# Design review of an antibody Fv against HcpA

A helical tyrosine, flanked by charged residues and a hydrophobic patch, marked the site on beta-lactamase HcpA from Morganellaceae. The binder was an antibody Fv. Every structure and outcome described here was computed, and none was measured.

Target sequence: MYYDGKGVKQDYHQAFQWFTKAADKGDATAQGLLGFMYDNGEGVRQNKPLAKKWFGKSCDNGEQAGCTMYKRLNESGY

Starting Fv: VH: EVQLVQSGAEVKKPGASVKVSCKASGYTFILYVMHWVRQAPGQGLEWIGGISSYNGKTFYRRKFQGRVTMTADTSTSTVYMELSSLRSEDTAVYYCARDYSVETGGFAYWGQGTLVTVSS VL: DVQVTQSPSSLSASVGDRVTITCRSSQSLLDSDGINYLSWYLHKPGKAPQLLIYEASNRASGVPDRFSGSGSGTDFTLTISSLQPEDFATYYCQQSESDPYTFGQGTKVEIK

Modelled complex:
Amino acid sequence: MYYDGKGVKQDYHQAFQWFTKAADKGDATAQGLLGFMYDNGEGVRQNKPLAKKWFGKSCDNGEQAGCTMYKRLNESGY
Amino acid sequence: EVQLVQSGAEVKKPGASVKVSCKASGYTFILYVMHWVRQAPGQGLEWIGGISSYNGKTFYRRKFQGRVTMTADTSTSTVYMELSSLRSEDTAVYYCARDYSVETGGFAYWGQGTLVTVSS
Amino acid sequence: DVQVTQSPSSLSASVGDRVTITCRSSQSLLDSDGINYLSWYLHKPGKAPQLLIYEASNRASGVPDRFSGSGSGTDFTLTISSLQPEDFATYYCQQSESDPYTFGQGTKVEIK
């Protein structure tokens, strides 16, 4: 039986680990997703400066959503 | 603007199957689990299960295991829920729902609902 | 499975009343991350449920200040400080600490 009761939470955690590895390899989509996770504080403790940094990398690697989010956080003082 | 748009109402006979779609827009589809919740007439809300869009992993409430199948199509940002061997007590409004943020559990975004009527 | 039970099942109230609804869980909803995975919803016939409170006490975006959530562990409360005409609805608590997610049976708030 597969009941530890936390399958959904574990899936989110595994996704975070997977996105982190892809982002470290320069995947612009993964960098943007990691930025959203830090911005929202889900699966990790919220960290807006770190979110901005990941969005900036995503933007530099060609993801427009990263550029948009970088500007938004920059304008908010982060 | 997160939107979840569901397929239209269905009328089914006992023993048939129904497949309801939920098309997502306005967010990064693979980041979130899509949940399904139903409400039978005069009853409360009931969680059916969910599907992780990034790997297709499903999480079914035990009472629905063997009768429910959820799938996700990332190319169209659409989740499907199929319920088989329908009974009259499966008559309900079926909703897809997404968490407010990753892992929060607070379902902030809901589809408009799909009425499934099972009658002889 | 974690069960959540609301009280009362229904109540009658007037505009301006303070309303309190409780939710009790069969297991603690306080996760090892320090978060209580308990949400509150408002539901009106013909509409999708509306998230009011998440993580026991955080008000969702656009939800008026008259709604507040409190509690930790197994005992939780939704308070409406001054009931408005649009607040007559059925309210649900929901736990998301463990699978399967479960809802309370609902509390119907009716006009007196």

Residues were numbered sequentially along each chain, not by an antibody scheme. At the start, the heavy chain covered target Asp11, Tyr12 and the patch around Phe19, Leu33 and Met37, while the light chain met the target stretch from Gly5 to Lys9. Each variant was made from, and compared with, the best design so far, called the template.

1. Light-chain Asp31Thr replaced a CDR-L1 residue that formed a salt bridge with target Lys6. The variant was a poorer predicted binder and was dropped. It could not be placed reliably on the target, but losing a negative charge beside a lysine was a plausible cause.

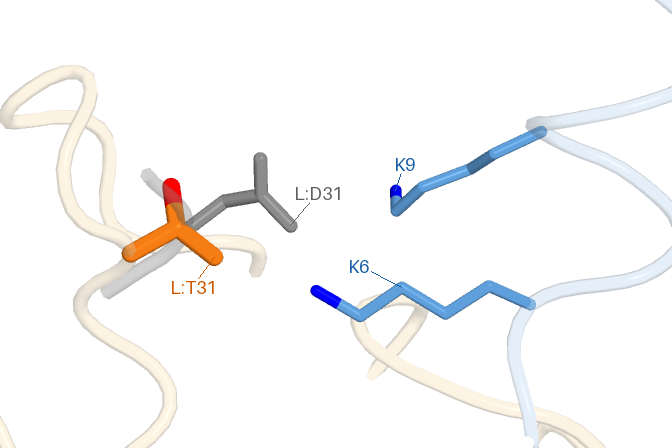
Light-chain Asp31Thr overlaid on the template's pose, with the old side chain gray, the new one orange, and target Lys6 and Lys9 blue. Here and below, any dashes link polar atoms that lie close in one sampled model; only those that persist from model to model count as bonds in the text.

2. Heavy-chain Leu31Tyr changed a CDR-H1 residue that rested against target Phe19, Leu33 and Met37. The modelled interaction got weaker, so leucine stayed. No dependable structure emerged; tyrosine may have been too bulky or too polar for this hydrophobic patch.

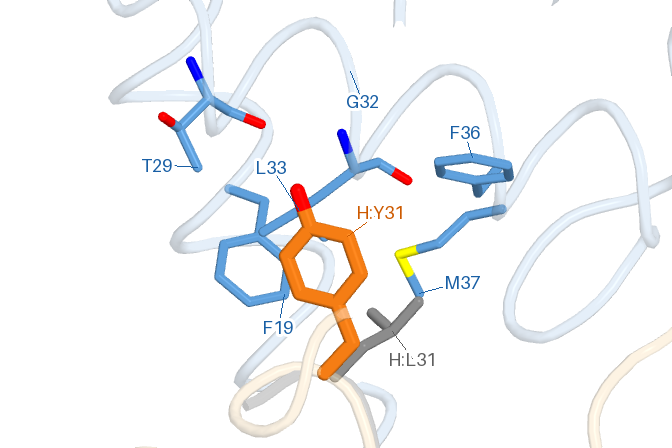
Heavy-chain Leu31Tyr overlaid on the template's pose, near target Phe19, Leu33, Phe36 and Met37.

3. Heavy-chain Tyr54Phe and Thr104Ala came together. The CDR-H2 tyrosine had touched target Ala15, while the CDR-H3 threonine had no consistent partner. The pair was predicted to be harmless but brought no gain and was not kept. Phe54 reached target Ala15, Trp18 and Phe19, while heavy-chain Val102 lost target Glu42. The tyrosine's hydroxyl appeared dispensable on this nonpolar surface.

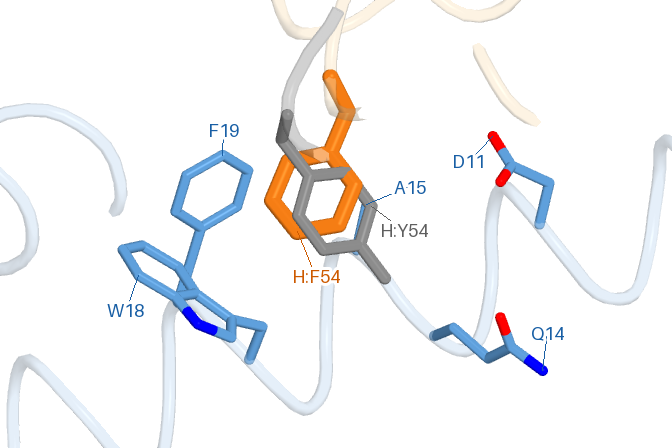
Heavy-chain Tyr54Phe beside target Ala15, Trp18 and Phe19.

4. Heavy-chain Val102Thr put a hydroxyl on a CDR-H3 side chain that lay against target Tyr12 and Glu42. Predicted binding was about the same, and the template stood. Thr102 only grazed target Gly41, and heavy-chain Glu103 lost target Lys9 and Tyr12. The contacts did not explain why these losses cost so little.

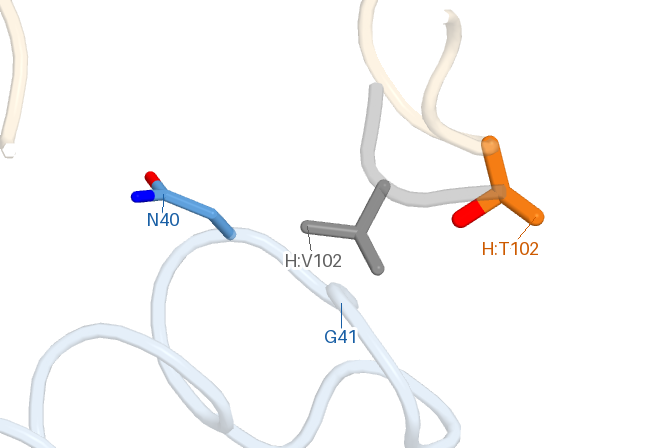
Heavy-chain Val102Thr near target Asn40 and Gly41, with the template overlaid on the new pose.

5. Heavy-chain Thr28Ile was paired with heavy-chain Val102Ala. Thr28, in CDR-H1, had only brushed target Leu33 and Phe36, and Val102 had contacted target Tyr12 and Glu42. This variant was a better predicted binder and became the template. Ile28 settled against Leu33 and Phe36, and Ala102 kept the valine's partners, although heavy-chain Ile30 lost target Phe19 and heavy-chain Glu103 lost target Lys9. Extra hydrophobic burial at position 28 was a likely contributor, but neither mutation was tested alone.

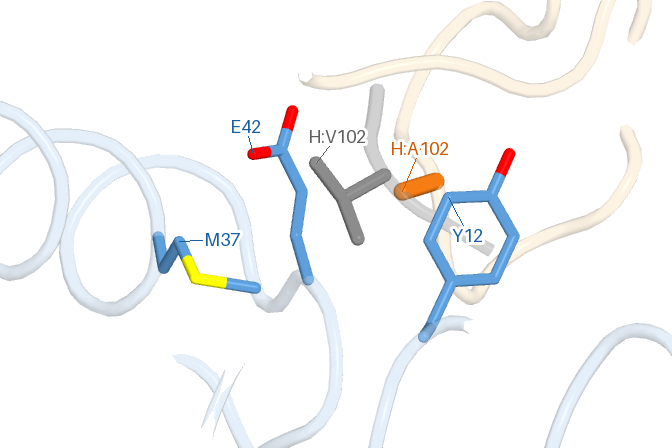
Heavy-chain Val102Ala beside target Tyr12, Met37 and Glu42.

6. Heavy-chain Val33Ile and Ser52Leu enlarged neighbouring side chains. Val33 had touched target Val8 and Tyr12, with a backbone hydrogen bond to the latter, and Ser52, in CDR-H2, had hydrogen-bonded to target Asp11. The modelled interaction became far weaker, and both were discarded. The binder's position was uncertain. Crowding was one possible cause, and leucine's inability to hydrogen-bond to Asp11 was another.

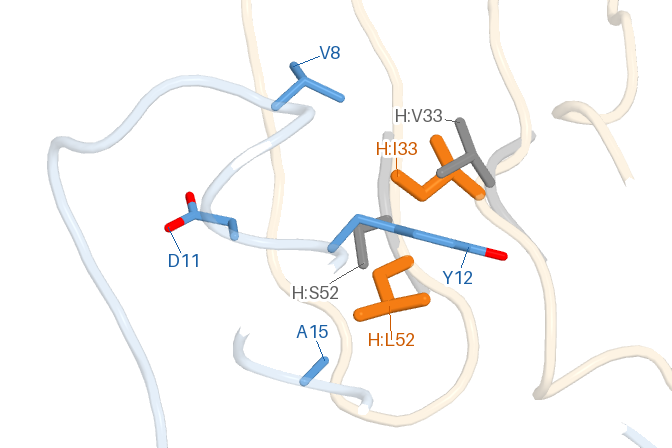
Heavy-chain Val33Ile and Ser52Leu near target Val8, Asp11, Tyr12 and Ala15.

7. Heavy-chain Ile28Met and Ser52Leu were combined with light-chain Tyr101Trp in CDR-L3. On the target, Ile28 had covered Leu33 and Phe36, Ser52 had bonded to Asp11, and Tyr101 had leaned on Val8. By the model, the variant was far less likely to bind, and it was set aside. With no trustworthy complex to inspect, the recurring Ser52Leu was a suspect, though either other mutation could have contributed.

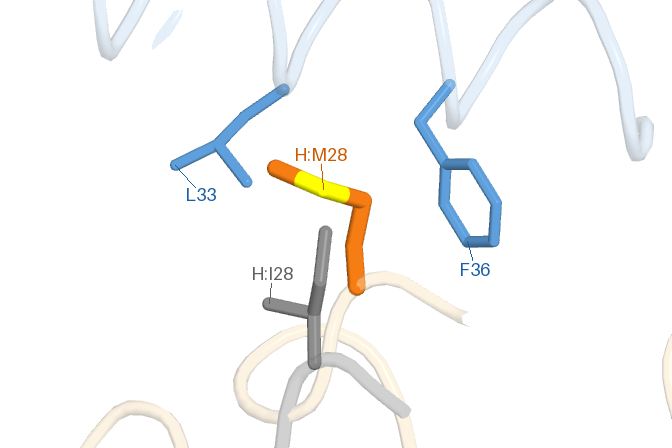
Heavy-chain Ile28Met beside target Leu33 and Phe36.

8. Light-chain Tyr101Ser, made alone, removed the ring that lay against target Val8. It was predicted to be very harmful, so tyrosine remained. No reliable placement was found, but serine was probably too small to cover Val8 or to support the surrounding antibody loops.

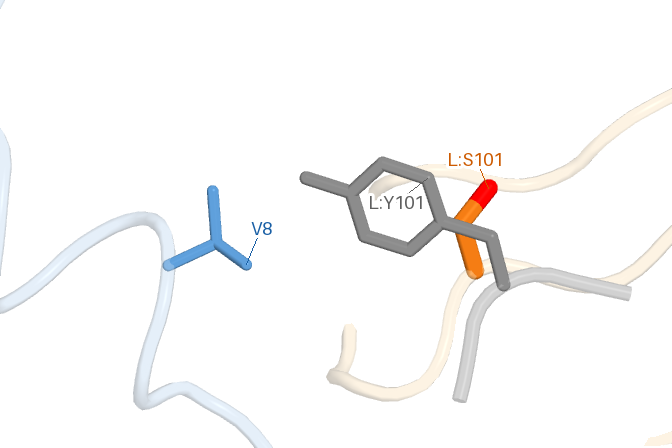
Light-chain Tyr101Ser overlaid on the template's pose, beside target Val8.

9. Heavy-chain Leu31Val and Ser52Leu accompanied light-chain Glu97Tyr. Leu31 had contacted target Phe19 and Met37, and Ser52 target Asp11. Glu97, in CDR-L3, had formed salt bridges with target Lys6 and Lys9 and a backbone hydrogen bond to Lys9. The result was a far poorer predicted binder, which was not kept. Its pose was unresolved, and reduced packing, a missing hydroxyl and lost charge pairing could each have mattered.

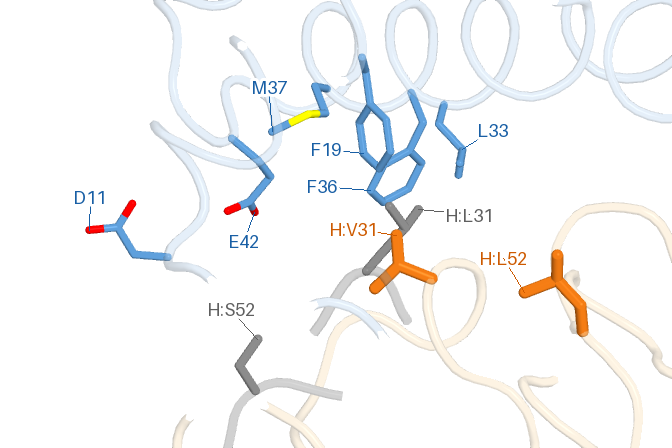
Heavy-chain Leu31Val and Ser52Leu near target Asp11, Phe19, Leu33 and Met37.

10. Heavy-chain Asn55Arg came with light-chain Tyr37Asn and Ser98Asp. Asn55 had hydrogen-bonded to target Asp11, Tyr37 had lain along target Lys9, and Ser98 had touched target Gly5. The modelled interaction hardly changed, and the template stayed. Arg55 made a salt bridge with Asp11 and a hydrogen bond to target Gln14, Asp98 met target Lys6, and Asn37 scarcely reached Lys9. Elsewhere the heavy chain gained some packing, but its Ala102 lost packing against target Tyr12 and Glu42, and light-chain Asp31 lost its bridge to Lys6. Gains and losses may have cancelled.

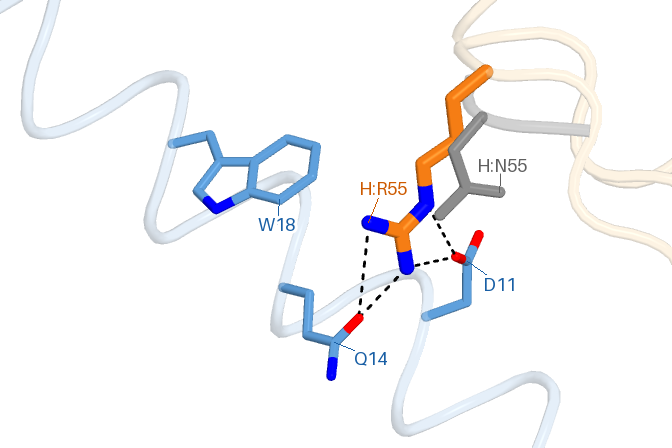
Heavy-chain Asn55Arg beside target Asp11, Gln14 and Trp18.

11. Heavy-chain Ser52Ala and light-chain Asp31Leu replaced, respectively, a hydrogen-bond partner of target Asp11 and a salt-bridge partner of target Lys6 and Lys9. Together they were predicted to be very harmful and were dropped. The model settled on no clear arrangement. Both put nonpolar groups beside target charges, a likely penalty that could not be divided between them.

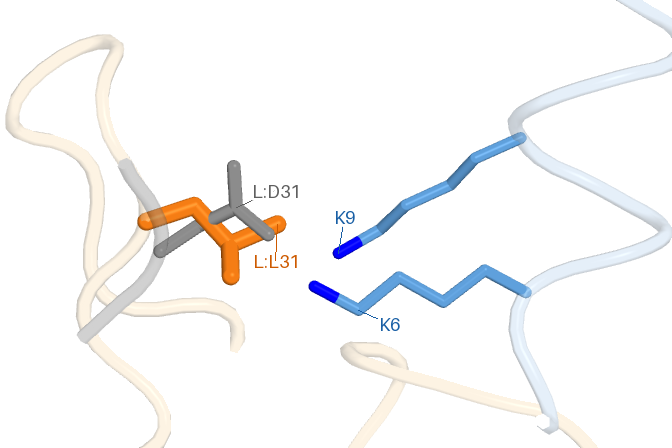
Light-chain Asp31Leu overlaid on the template's pose, near target Lys6 and Lys9.

12. Heavy-chain Leu31Gly and Tyr54Met were joined by light-chain Tyr37Trp. On the target, Leu31 had touched Phe19 and Met37, Tyr54 had covered Ala15, Trp18 and Phe19, and Tyr37 had met Lys9. The variant was less likely to bind, by the model, and was not adopted. The binder shifted: Met54 lay against target Tyr12, Phe19 and Met37, Gly31 made only glancing contact, and heavy-chain Ile28 traded target Leu33 for Met69. Trp37 still met Lys9. Removing the leucine side chain and the ring at 54 may have let the heavy chain slide into a poorer fit.

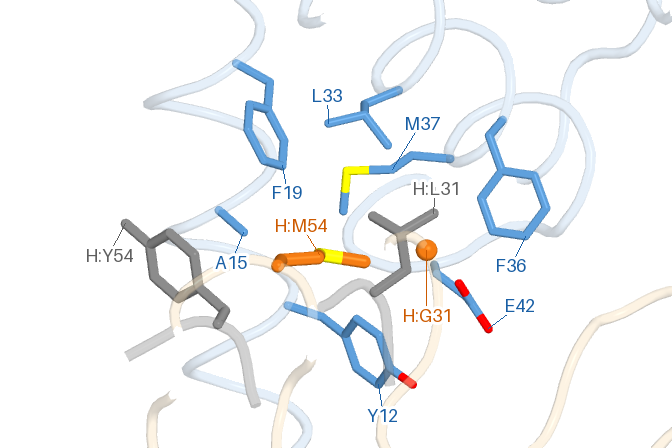
Heavy-chain Tyr54Met and Leu31Gly near target Tyr12, Phe19, Phe36 and Met37.

13. Heavy-chain Glu103Asn shortened and neutralized a CDR-H3 residue that touched target Gly43. The modelled interaction got much stronger, making this the template. Asn103 lay against target Lys9 and Tyr12, heavy-chain Ala102 gained a backbone hydrogen bond to target Glu42, and CDR-H1 added contacts with target Phe19 and Phe36. Light-chain Asp31 and Glu97 lost their bonds to Lys9. Removing a negative charge near Glu42 probably eased repulsion and let the loop seat better.

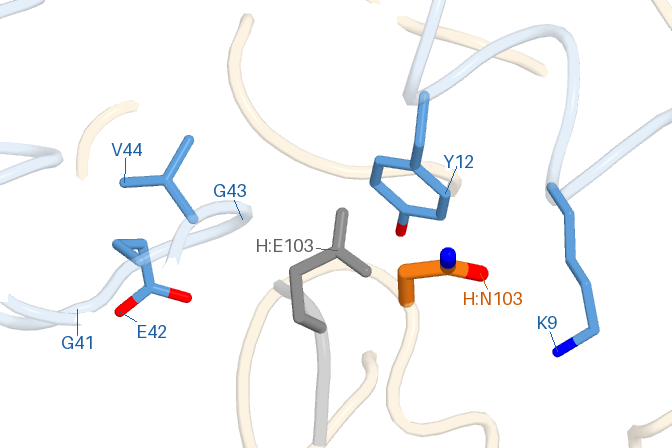
Heavy-chain Glu103Asn among target Lys9, Tyr12, Glu42 and Gly43.

14. Heavy-chain His35Tyr, Tyr54Phe and Ala102Tyr were made together. His35 had skimmed target Val8, Tyr54 had covered target Ala15, Trp18 and Phe19, and Ala102 had touched target Tyr12 while its backbone bonded to Glu42. A better predicted binder resulted and became the template. Tyr35 pressed against Val8, and Phe54 kept the same partners. Tyr102 retained the Glu42 bond, spread across target Tyr12, Phe16, Met37, Glu42 and Gly43, and hydrogen-bonded to the backbone of Tyr12 and Phe16. Light-chain Glu97 regained target Lys9, while CDR-H1 lost some packing elsewhere. Filling the space beside Tyr12 plausibly helped, though no mutation's share was isolated.

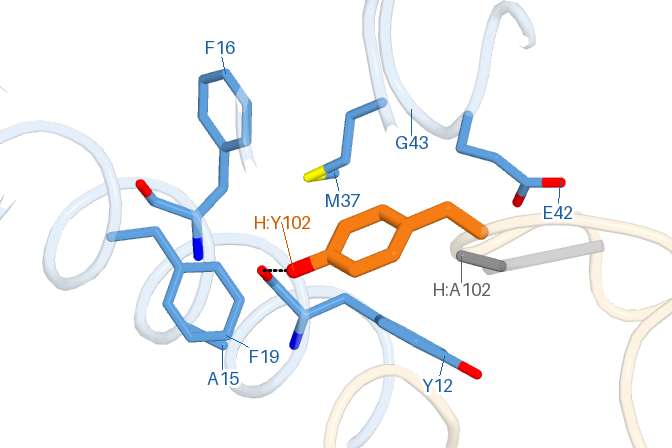
Heavy-chain Ala102Tyr among target Tyr12, Phe16, Met37 and Glu42.

15. Heavy-chain Phe59Ile and Asp99Gly altered CDR-H2 and CDR-H3. Phe59 had lain over target Gly7, Val8 and Asp11, and Asp99 had touched and hydrogen-bonded to target Tyr12. The modelled interaction was far weaker, and the template was retained. The complex was too uncertain to interpret, but losing the flat ring, the hydrogen bond or both could have been responsible.

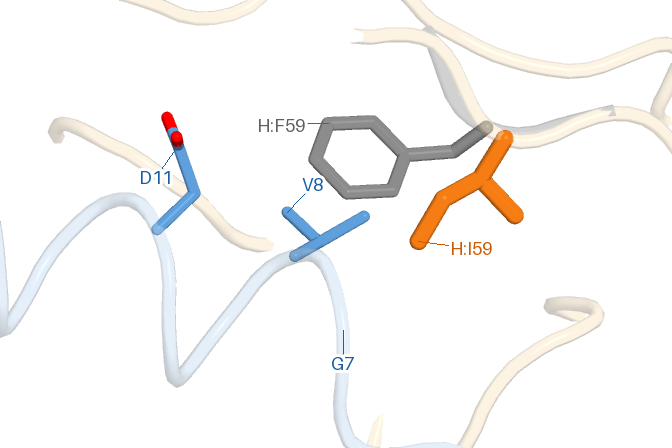
Heavy-chain Phe59Ile overlaid on the template's pose, beside target Gly7, Val8 and Asp11.

The best design was variant 14, carrying heavy-chain Thr28Ile, His35Tyr, Tyr54Phe, Val102Tyr and Glu103Asn with the light chain unchanged. It was a far better predicted binder than the start, and its interface was modelled with moderate confidence.

Final Fv: VH: EVQLVQSGAEVKKPGASVKVSCKASGYIFILYVMYWVRQAPGQGLEWIGGISSFNGKTFYRRKFQGRVTMTADTSTSTVYMELSSLRSEDTAVYYCARDYSYNTGGFAYWGQGTLVTVSS VL: DVQVTQSPSSLSASVGDRVTITCRSSQSLLDSDGINYLSWYLHKPGKAPQLLIYEASNRASGVPDRFSGSGSGTDFTLTISSLQPEDFATYYCQQSESDPYTFGQGTKVEIK

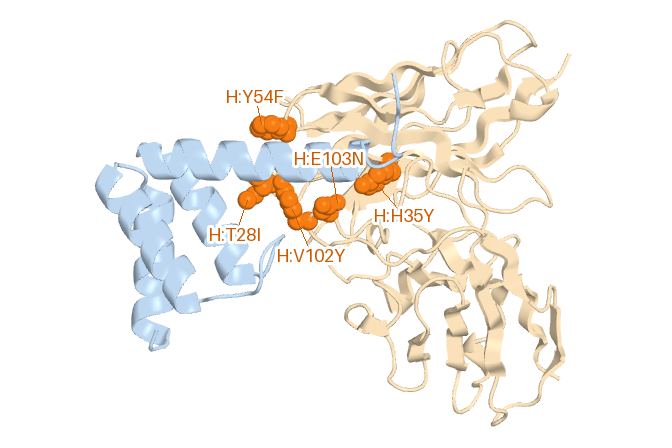
The final complex, with the target pale blue, the binder pale orange, and side chains that differ from the start as orange spheres.

Around target Tyr12 and Glu42, the predictions favored neutral asparagine over glutamate at heavy-chain 103, the only gain traced to a single mutation, alongside heavy-chain Tyr102 and the retained Asp99. Over the hydrophobic patch they favored aliphatic side chains at heavy-chain 28 and 31 and an aromatic ring at 54. Target Val8 was best surrounded by rings, at light-chain 101 and heavy-chain 35 and 59. Target Asp11 suited hydrogen-bond donors at heavy-chain 52 and 55, and the target lysines suited acids at light-chain 31 and 97. The clearest predicted liabilities were serine at light-chain 101, tyrosine at heavy-chain 31 and loss of the acid at light-chain 31. Every variant that replaced heavy-chain Ser52 was also a far poorer predicted binder, although each carried other mutations.